A histidine on a loop, next to a helix bearing methionines, marks the binding site studied here on the YmgD protein from Roseobacteraceae. The binder is a helical minibinder of 94 residues. All structures and outcomes come from a computer model, and real binding may differ.

Target sequence: MHNIIKIAAVAAVALTASSASAQMDAEMSRILDAAMPYMHHSCESVLANYGEDENQVAEIVRLMVAVSLFNREYNIEAMFPDETERATLKDKFTAALEEKCEADPNTLLAGAVDAAVEDAVH

Starting binder: NLARRYFRFAFQNPDLFVEFRDRALETDDDEFIELLREFLEENDEGRFLIELLIFLYRREGGDDDDDVDLDDDDDLRRLVRFLRRLFRRSRRPR

A model of the two together, with the target as the first chain:
């Protein structure tokens, strides 16, 4: 009985780290290469394949957040310079990702992450 | 470069990926190939999805780095086997 909630809780940490690295072209190329093996996973299948390693699930979500921010050209630290705003952003992202993955566990995790980023920043 | 464009597409159009995945898992190999051709010919989004899947095959499949010849039945059947494995791991078993 894997919890979609565990993905969301781990994802909150990923937002902070990903915004710091999303602006580097060479680092982004490495992030894309690292994310590629996971691009086909659903919310549910990432837990089925990697759920016993919470650090790996966190890294997978972190990679996908970085890709989403890069694709959308978001710089979280510039957009939300106040630490309190970024903490709120983390909570909004976590809730949005949890909601999307619970509503459709078979959707692509990457798609759910990207939609949750959009919900969080708006 | 190409990876960036394919990732952007997949992240922003997950429903099309999921539609193809779910339909493909209900097919045999000949039907799978026809579904690939249907998506390639239907519109630009369908074409781009299939190109993304071929890109994944070249990077993840480990077969070779040569282009997939969409007119070569052996190439198509190898692609189909890869995608079927990929999709089964992408969806919860039923």
């Amino acid at each position: 009985m894997h919890n979609i909630i565990k993905i969301a809780a781990v994802a909150a940490v990923a937002l902070t780290a990903s915004s710091a690295s999303a602006q580097m072209d060479a680092e982004m190329s490495r992030i894309l290469d690292a994310a590629m093996p996971y691009m086909h996973h659903s919310c549910e299948s990432v837990l089925a394949n990697y759920g016993e390693d919470e650090n790996q699930v966190a890294e997978i979500v972190r990679l996908m957040v970085a890709v989403s921010l890069f694709n959308r050209e978001y710089n979280i630290e510039a957009m939300f310079p106040d630490e309190t705003e970024r903490a709120t952003l983390k909570d909004k992202f976590t809730a949005a990702l949890e909601e999307k993955c619970e509503a459709d566990p078979n959707t692509l995790l990457a798609g759910a992450v990207d939609a949750a980023v959009e919900d969080a920043v708006h | 470069n190409l990876a960036r464009r394919y990732f952007r597409f997949a992240f922003q159009n997950p429903d099309l990926f999921v539609e193809f995945r779910d339909r493909a898992l209900e097919t045999d190999d000949d039907e799978f190939i026809e579904l690939l051709r249907e998506f390639l010919e239907e519109n630009d989004e369908g074409r781009f999805l299939i190109e993304l899947l071929i890109f994944l095959y070249r990077r993840e499949g480990g077969d070779d780095d040569d282009d997939v010849d969409l007119d070569d039945d052996d190439d198509l059947r190898r692609l189909v086997r890869f995608l079927r494995r990929l999709f089964r791991r992408s969806r919860r078993p039923r």

Each design is made from the running best and compared with it. Every replacement is in the binder.

## Design 1

Q: L86, in the binder's fifth helix, rests against the target's loop residue H40. Can I order L86G without worrying about losing binding?

A: No, predicted binding drops sharply, and the model cannot place the binder reliably. Glycine leaves no side chain to meet the histidine ring and may also loosen the helix.

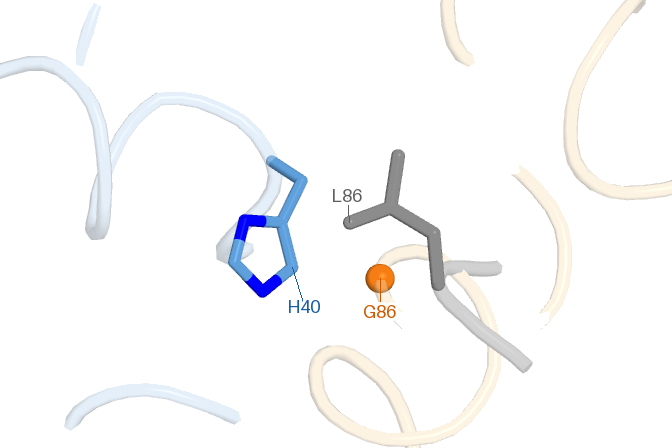
L86G beside target H40, with the old side chain in gray, the new one in orange and target residues in blue. Each close-up shows one of several predicted models, with close polar atoms joined by dashes; the discussion ignores those that don't recur across predictions.

## Design 2

Q: F17, in the binder's second helix, touches target H40 and L108. Any binding penalty from F17V?

A: Yes, a large predicted penalty, with no dependable pose. Valine is nonpolar too, but is probably too short to span these two loop residues.

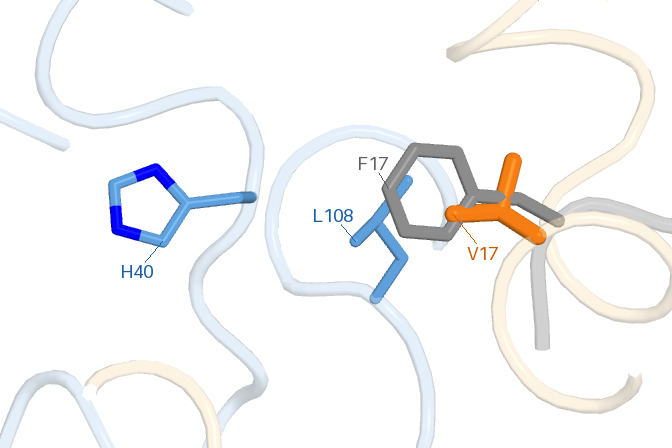
F17V with target H40 and L108.

## Design 3

Q: F11, in the binder's first helix, lies against target M64, V67, S68, A110 and D114. R89, in the fifth, grazes target H40, H41, S45 and N49. What happens to binding when the binder carries F11K/R89N?

A: Predicted binding deteriorates greatly, and the pose becomes uncertain. Lysine's charge may be unwelcome in a largely nonpolar pocket, even with D114 nearby, but the two replacements cannot be judged separately.

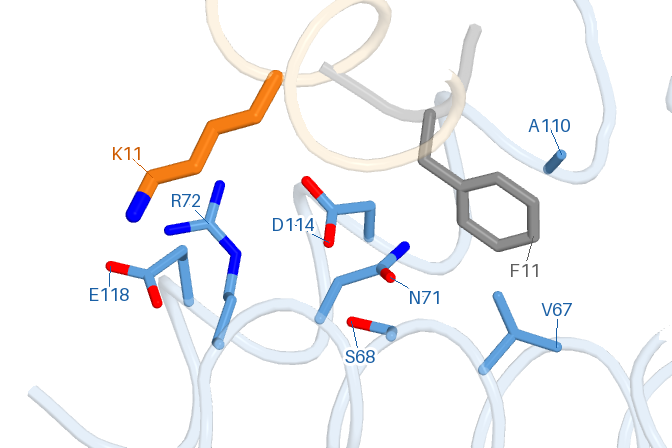
F11K laid onto the earlier pose, near target V67, S68, A110 and D114.

## Design 4

Q: How would you describe the impact on binding of F11N, which changes only the ring lying by target M64, V67 and A110?

A: Negative, the model predicts, and it finds no convincing placement. Asparagine is small and polar, so it likely leaves that nonpolar surface poorly covered.

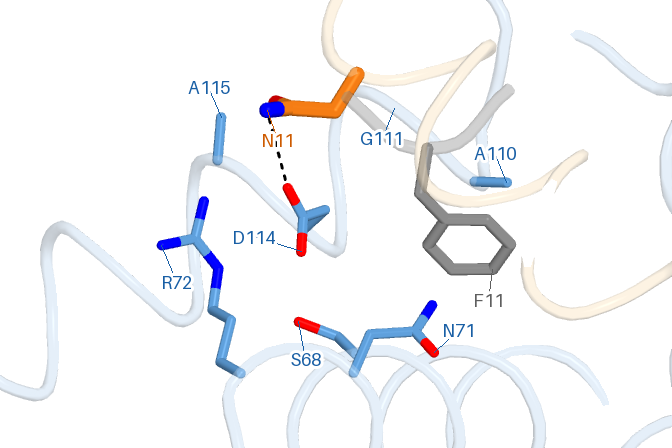
F11N near target S68, N71, A110 and D114.

## Design 5

Q: R94, at the binder's C-terminal tip, has no lasting contact with the target. Can I order R94M without worrying about losing binding?

A: Yes, binding is expected to hold steady. Methionine stays clear of the target as well, which probably explains the indifference. The replacement is not kept.

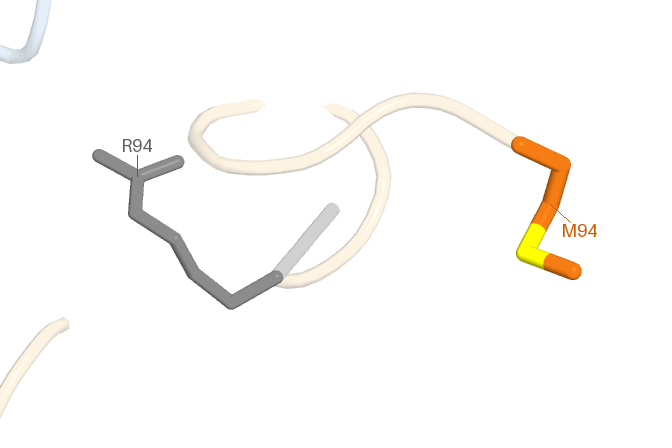
R94M, with the old binder laid onto the new pose and no target residue close enough to draw.

## Design 6

Q: Binder F11 sits among target M64, V67, S68, A110 and D114. Any binding penalty from F11Y?

A: Yes, a predicted penalty, and the pose is in doubt. Tyrosine adds only a hydroxyl, which suggests that the pocket lacks room or a hydrogen-bond partner for it.

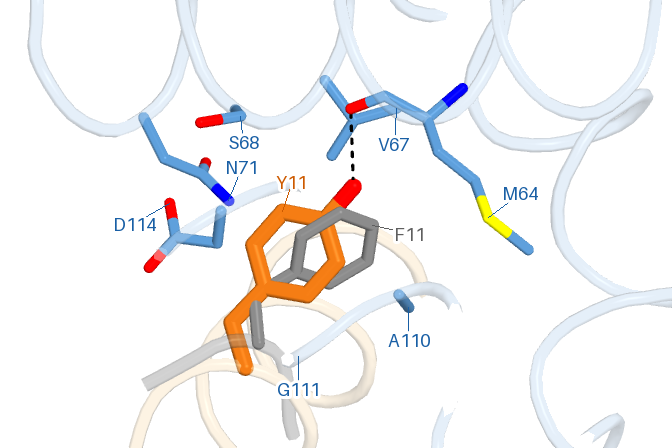
F11Y among target M64, V67, S68, A110 and D114.

## Design 7

Q: Binder L86 touches target H40, while R94 has no regular partner. What happens to binding with L86S/R94H?

A: Computed binding falls steeply, leaving no trustworthy pose. The small, polar serine is the likelier cause, since position 86 has already fared badly with glycine and position 94 has tolerated methionine. This design does not isolate it, though.

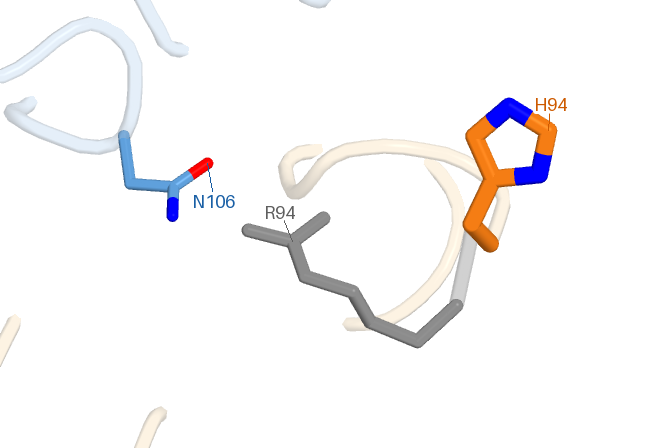
R94H near target N106.

## Design 8

Q: Binder R89 only brushes target H40, H41, S45 and N49. How would you describe the impact of R89E on binding?

A: Positive, by the prediction. E89 hydrogen-bonds to H40, and a backbone hydrogen bond links it with S45. A carboxylate can accept a hydrogen bond from histidine, and so probably suits this spot better than arginine. This design becomes the running best.

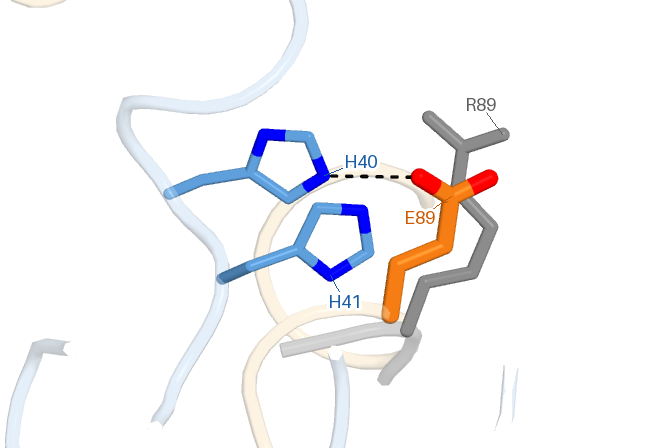
R89E with target H40 and H41.

## Design 9

Q: R21, in the binder's second helix, hydrogen-bonds to the backbone of target N106, and binder L86 meets H40. Can I order R21H/L86M without worrying about losing binding?

A: No, a large drop is predicted, with no settled pose. Histidine may be too short to reach N106, or flexible methionine may support H40 poorly. Either or both could be responsible.

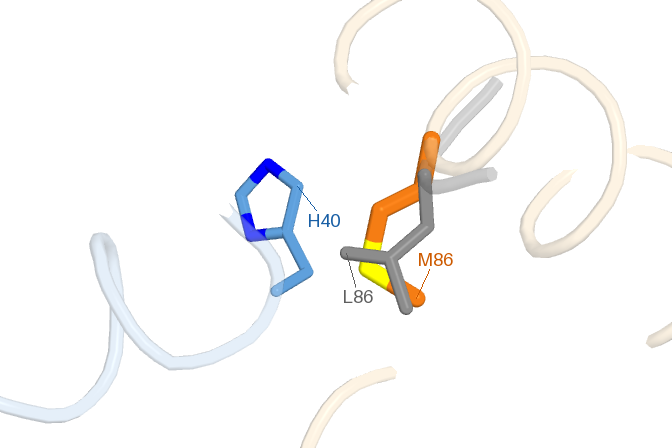
L86M laid onto the earlier pose, beside target H40.

## Design 10

Q: E60, in the binder's fourth helix, touches target M36 and P37, and binder L86 touches H40. Any binding penalty from E60D/L86I?

A: None; the model predicts a bonus. I86 still meets H40, while D60 has no consistent target contact. Elsewhere, binder R21 gains a hydrogen bond to N106 and binder L56 loses touch with M39. Isoleucine may fit the histidine better, or the shorter acid may keep its charge away from nonpolar M36, but neither can be credited alone. Both replacements join the running best.

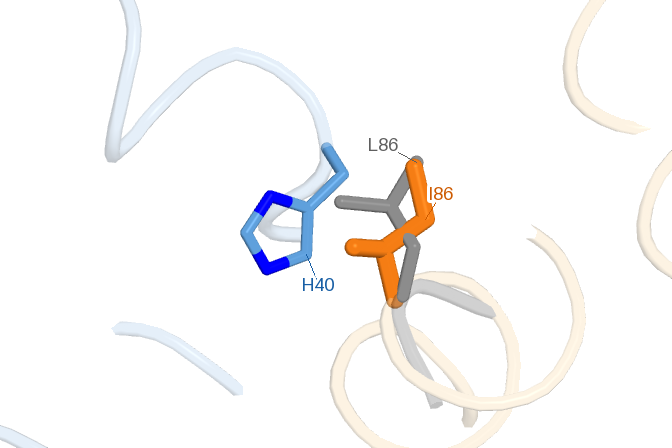
L86I beside target H40.

## Design 11

Q: Binder F17 bridges target H40 and L108. What happens to binding when the binder carries F17Y?

A: It deteriorates severely in the model, which no longer docks the binder with confidence. Together with the valine result, this suggests a snug site that needs the ring's bulk but cannot accommodate a polar tip.

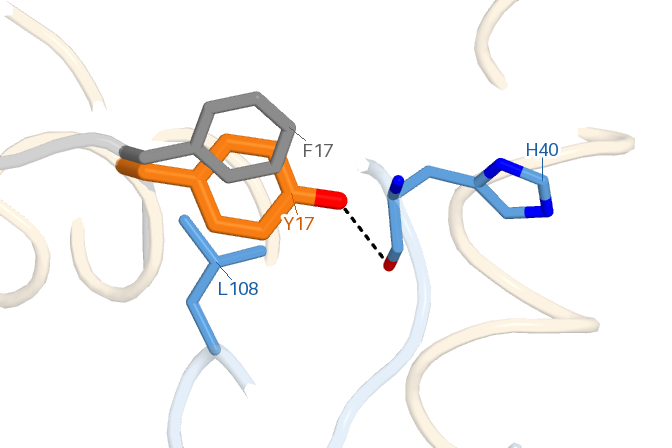
F17Y with target H40 and L108.

## Design 12

Q: A10, in the binder's first helix, lightly touches target M39 and L108. How would you describe the impact of A10F on binding?

A: Negligible, as computed. F10 lies against M39, L108 and A110. Binder R4 picks up F70 and E73, and F7 gains a backbone hydrogen bond with N71, but F7 loses V67 and R21 loses a hydrogen bond to N106. The gains and losses may cancel, and A10 stays.

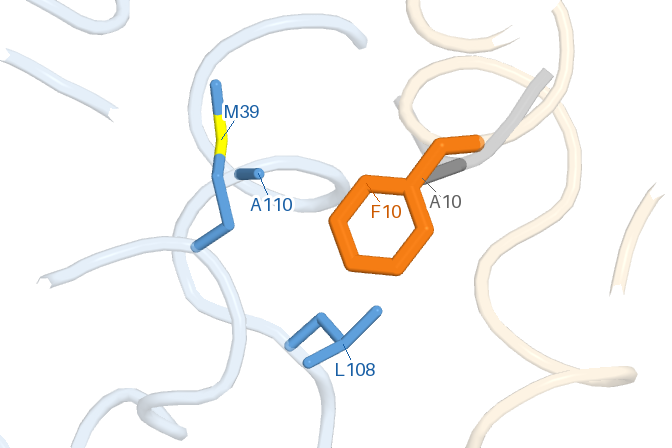
A10F with target M39, L108 and A110.

## Design 13

Q: Binder F11 now contacts target M39 as well as M64, V67, S68, A110 and D114, and binder I86 rests on H40. Can I order F11W/I86G without worrying about losing binding?

A: No, binding is expected to fall a long way, and the placement is unreliable. Glycine at 86 was very costly on its own earlier and could explain this, so the result says little about tryptophan.

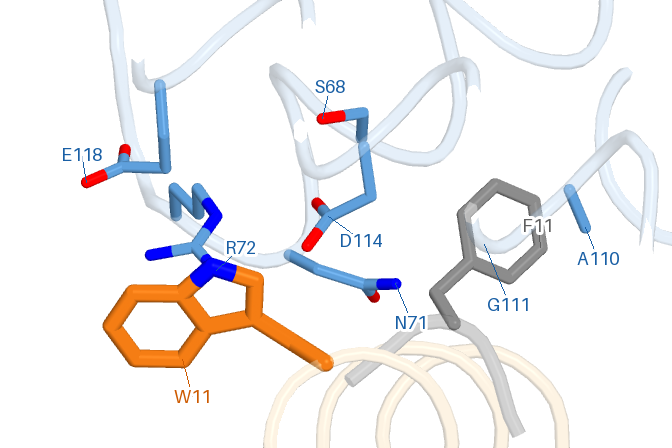
F11W laid onto the earlier pose, near target S68, N71, A110 and D114.

## Design 14

Q: Binder E89 hydrogen-bonds to target H40 and leans against both H40 and H41. Any binding penalty from E89R?

A: Yes, a heavy one is predicted. The restored arginine hydrogen-bonds with target N49 and gives up the histidines. The glutamate's link to H40 appears to be worth much more than those new bonds.

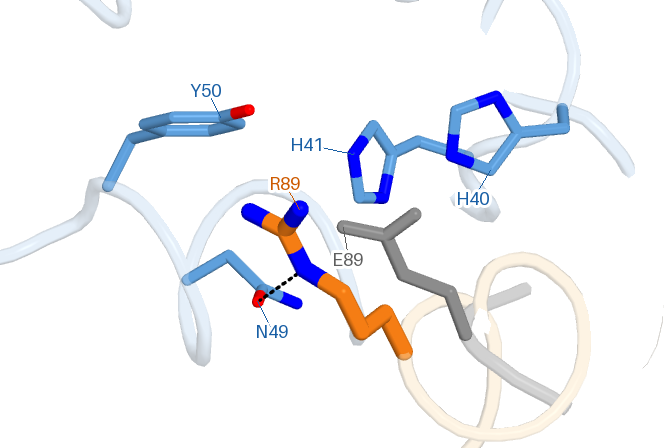
E89R with target H40, H41, N49 and Y50.

## Design 15

Q: Binder F11 is surrounded by target M39, M64, V67, S68, A110 and D114. What happens to binding with F11M?

A: Predicted binding improves. M11 keeps all those neighbors except M39, which binder A10 now contacts. Binder R4 also gains contact with F70 and a hydrogen bond to N71. Methionine is nonpolar like phenylalanine but slimmer and more flexible, and may let the first helix settle more comfortably. F11M enters the running best.

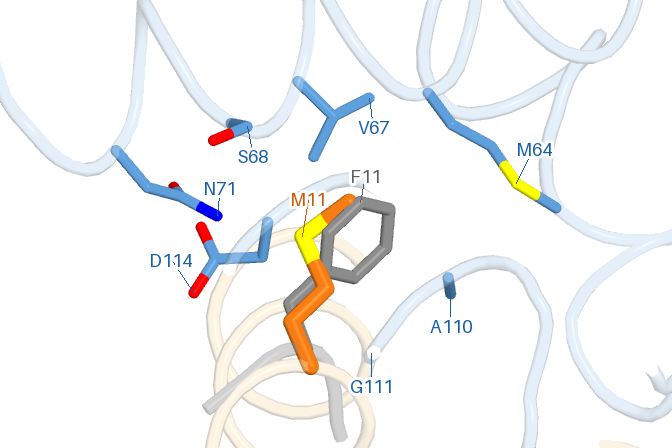
F11M among target M64, V67, S68, A110 and D114.

## Design 16

Q: F7, in the binder's first helix, nestles among target L32, A35, M36, M39, M64 and V67. How would you describe the impact of F7S on binding?

A: Negative, according to the model. S7 hydrogen-bonds to target N71, but the ring's contacts vanish. Binder A10 and L52 also lose M39, and V18 loses T107. The polar bond probably cannot make up for an emptied hydrophobic pocket.

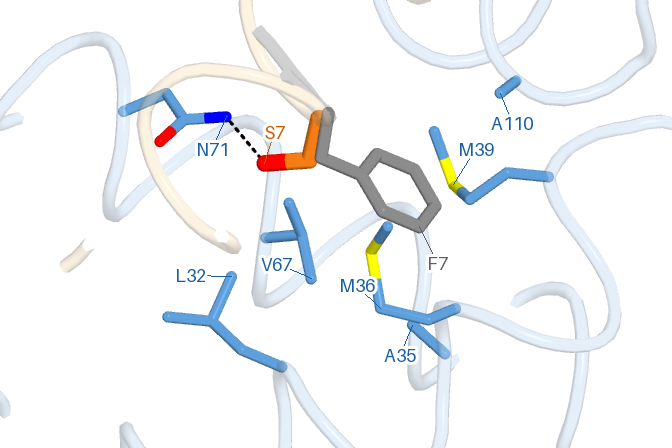
F7S with target L32, A35, M36, M39, V67 and N71.

## Design 17

Q: R8, in the binder's first helix, lies against target N71. Can I order R8K without worrying about losing binding?

A: Yes, predicted binding holds level. K8 touches N71 too, so either long, positive side chain seems to serve. R8 is retained.

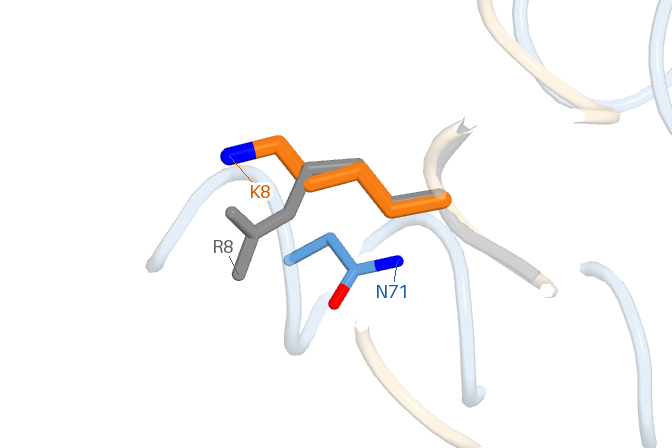
R8K beside target N71.

## The resulting binder

The best overall is design 15, which carries F11M/E60D/L86I/R89E. Its modelled interface is confident, and its predicted binding is far better than that of the starting binder.

Final binder: NLARRYFRFAMQNPDLFVEFRDRALETDDDEFIELLREFLEENDEGRFLIELLIFLYRRDGGDDDDDVDLDDDDDLRRLVRFLRRIFRESRRPR

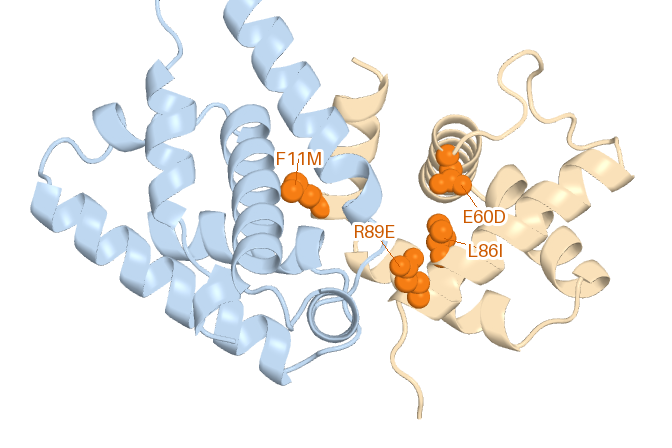
The whole final complex, with the target in pale blue, the binder in pale orange and the side chains that differ from the start as orange spheres.

The predictions favor a binder that covers the target's hydrophobic helical surface and surrounds H40. On the helices, they favor a large nonpolar side chain such as phenylalanine at binder position 7, against target L32, M36, M39 and V67. At position 11, by target M64, V67 and A110, flexible methionine does better than phenylalanine. Around H40, they favor phenylalanine at 17, a branched nonpolar side chain at 86 (isoleucine in the best design) and glutamate at 89 to accept a hydrogen bond.

Other modelled contacts complete the interface, though none was tested alone. Binder L52, F55 and L56 cover target M36 and M39, R21 and S90 hydrogen-bond to the target's backbone, and R59 and R92 form salt bridges with target D33 and E44. Positions 8, 10 and 94 tolerate the replacements tried, without predicted gain.

The predictions argue against shrinking the side chains at 7, 17 or 86, putting asparagine at 11, adding a hydroxyl to the ring at 11 or 17, and placing arginine at 89 beside the target's histidines.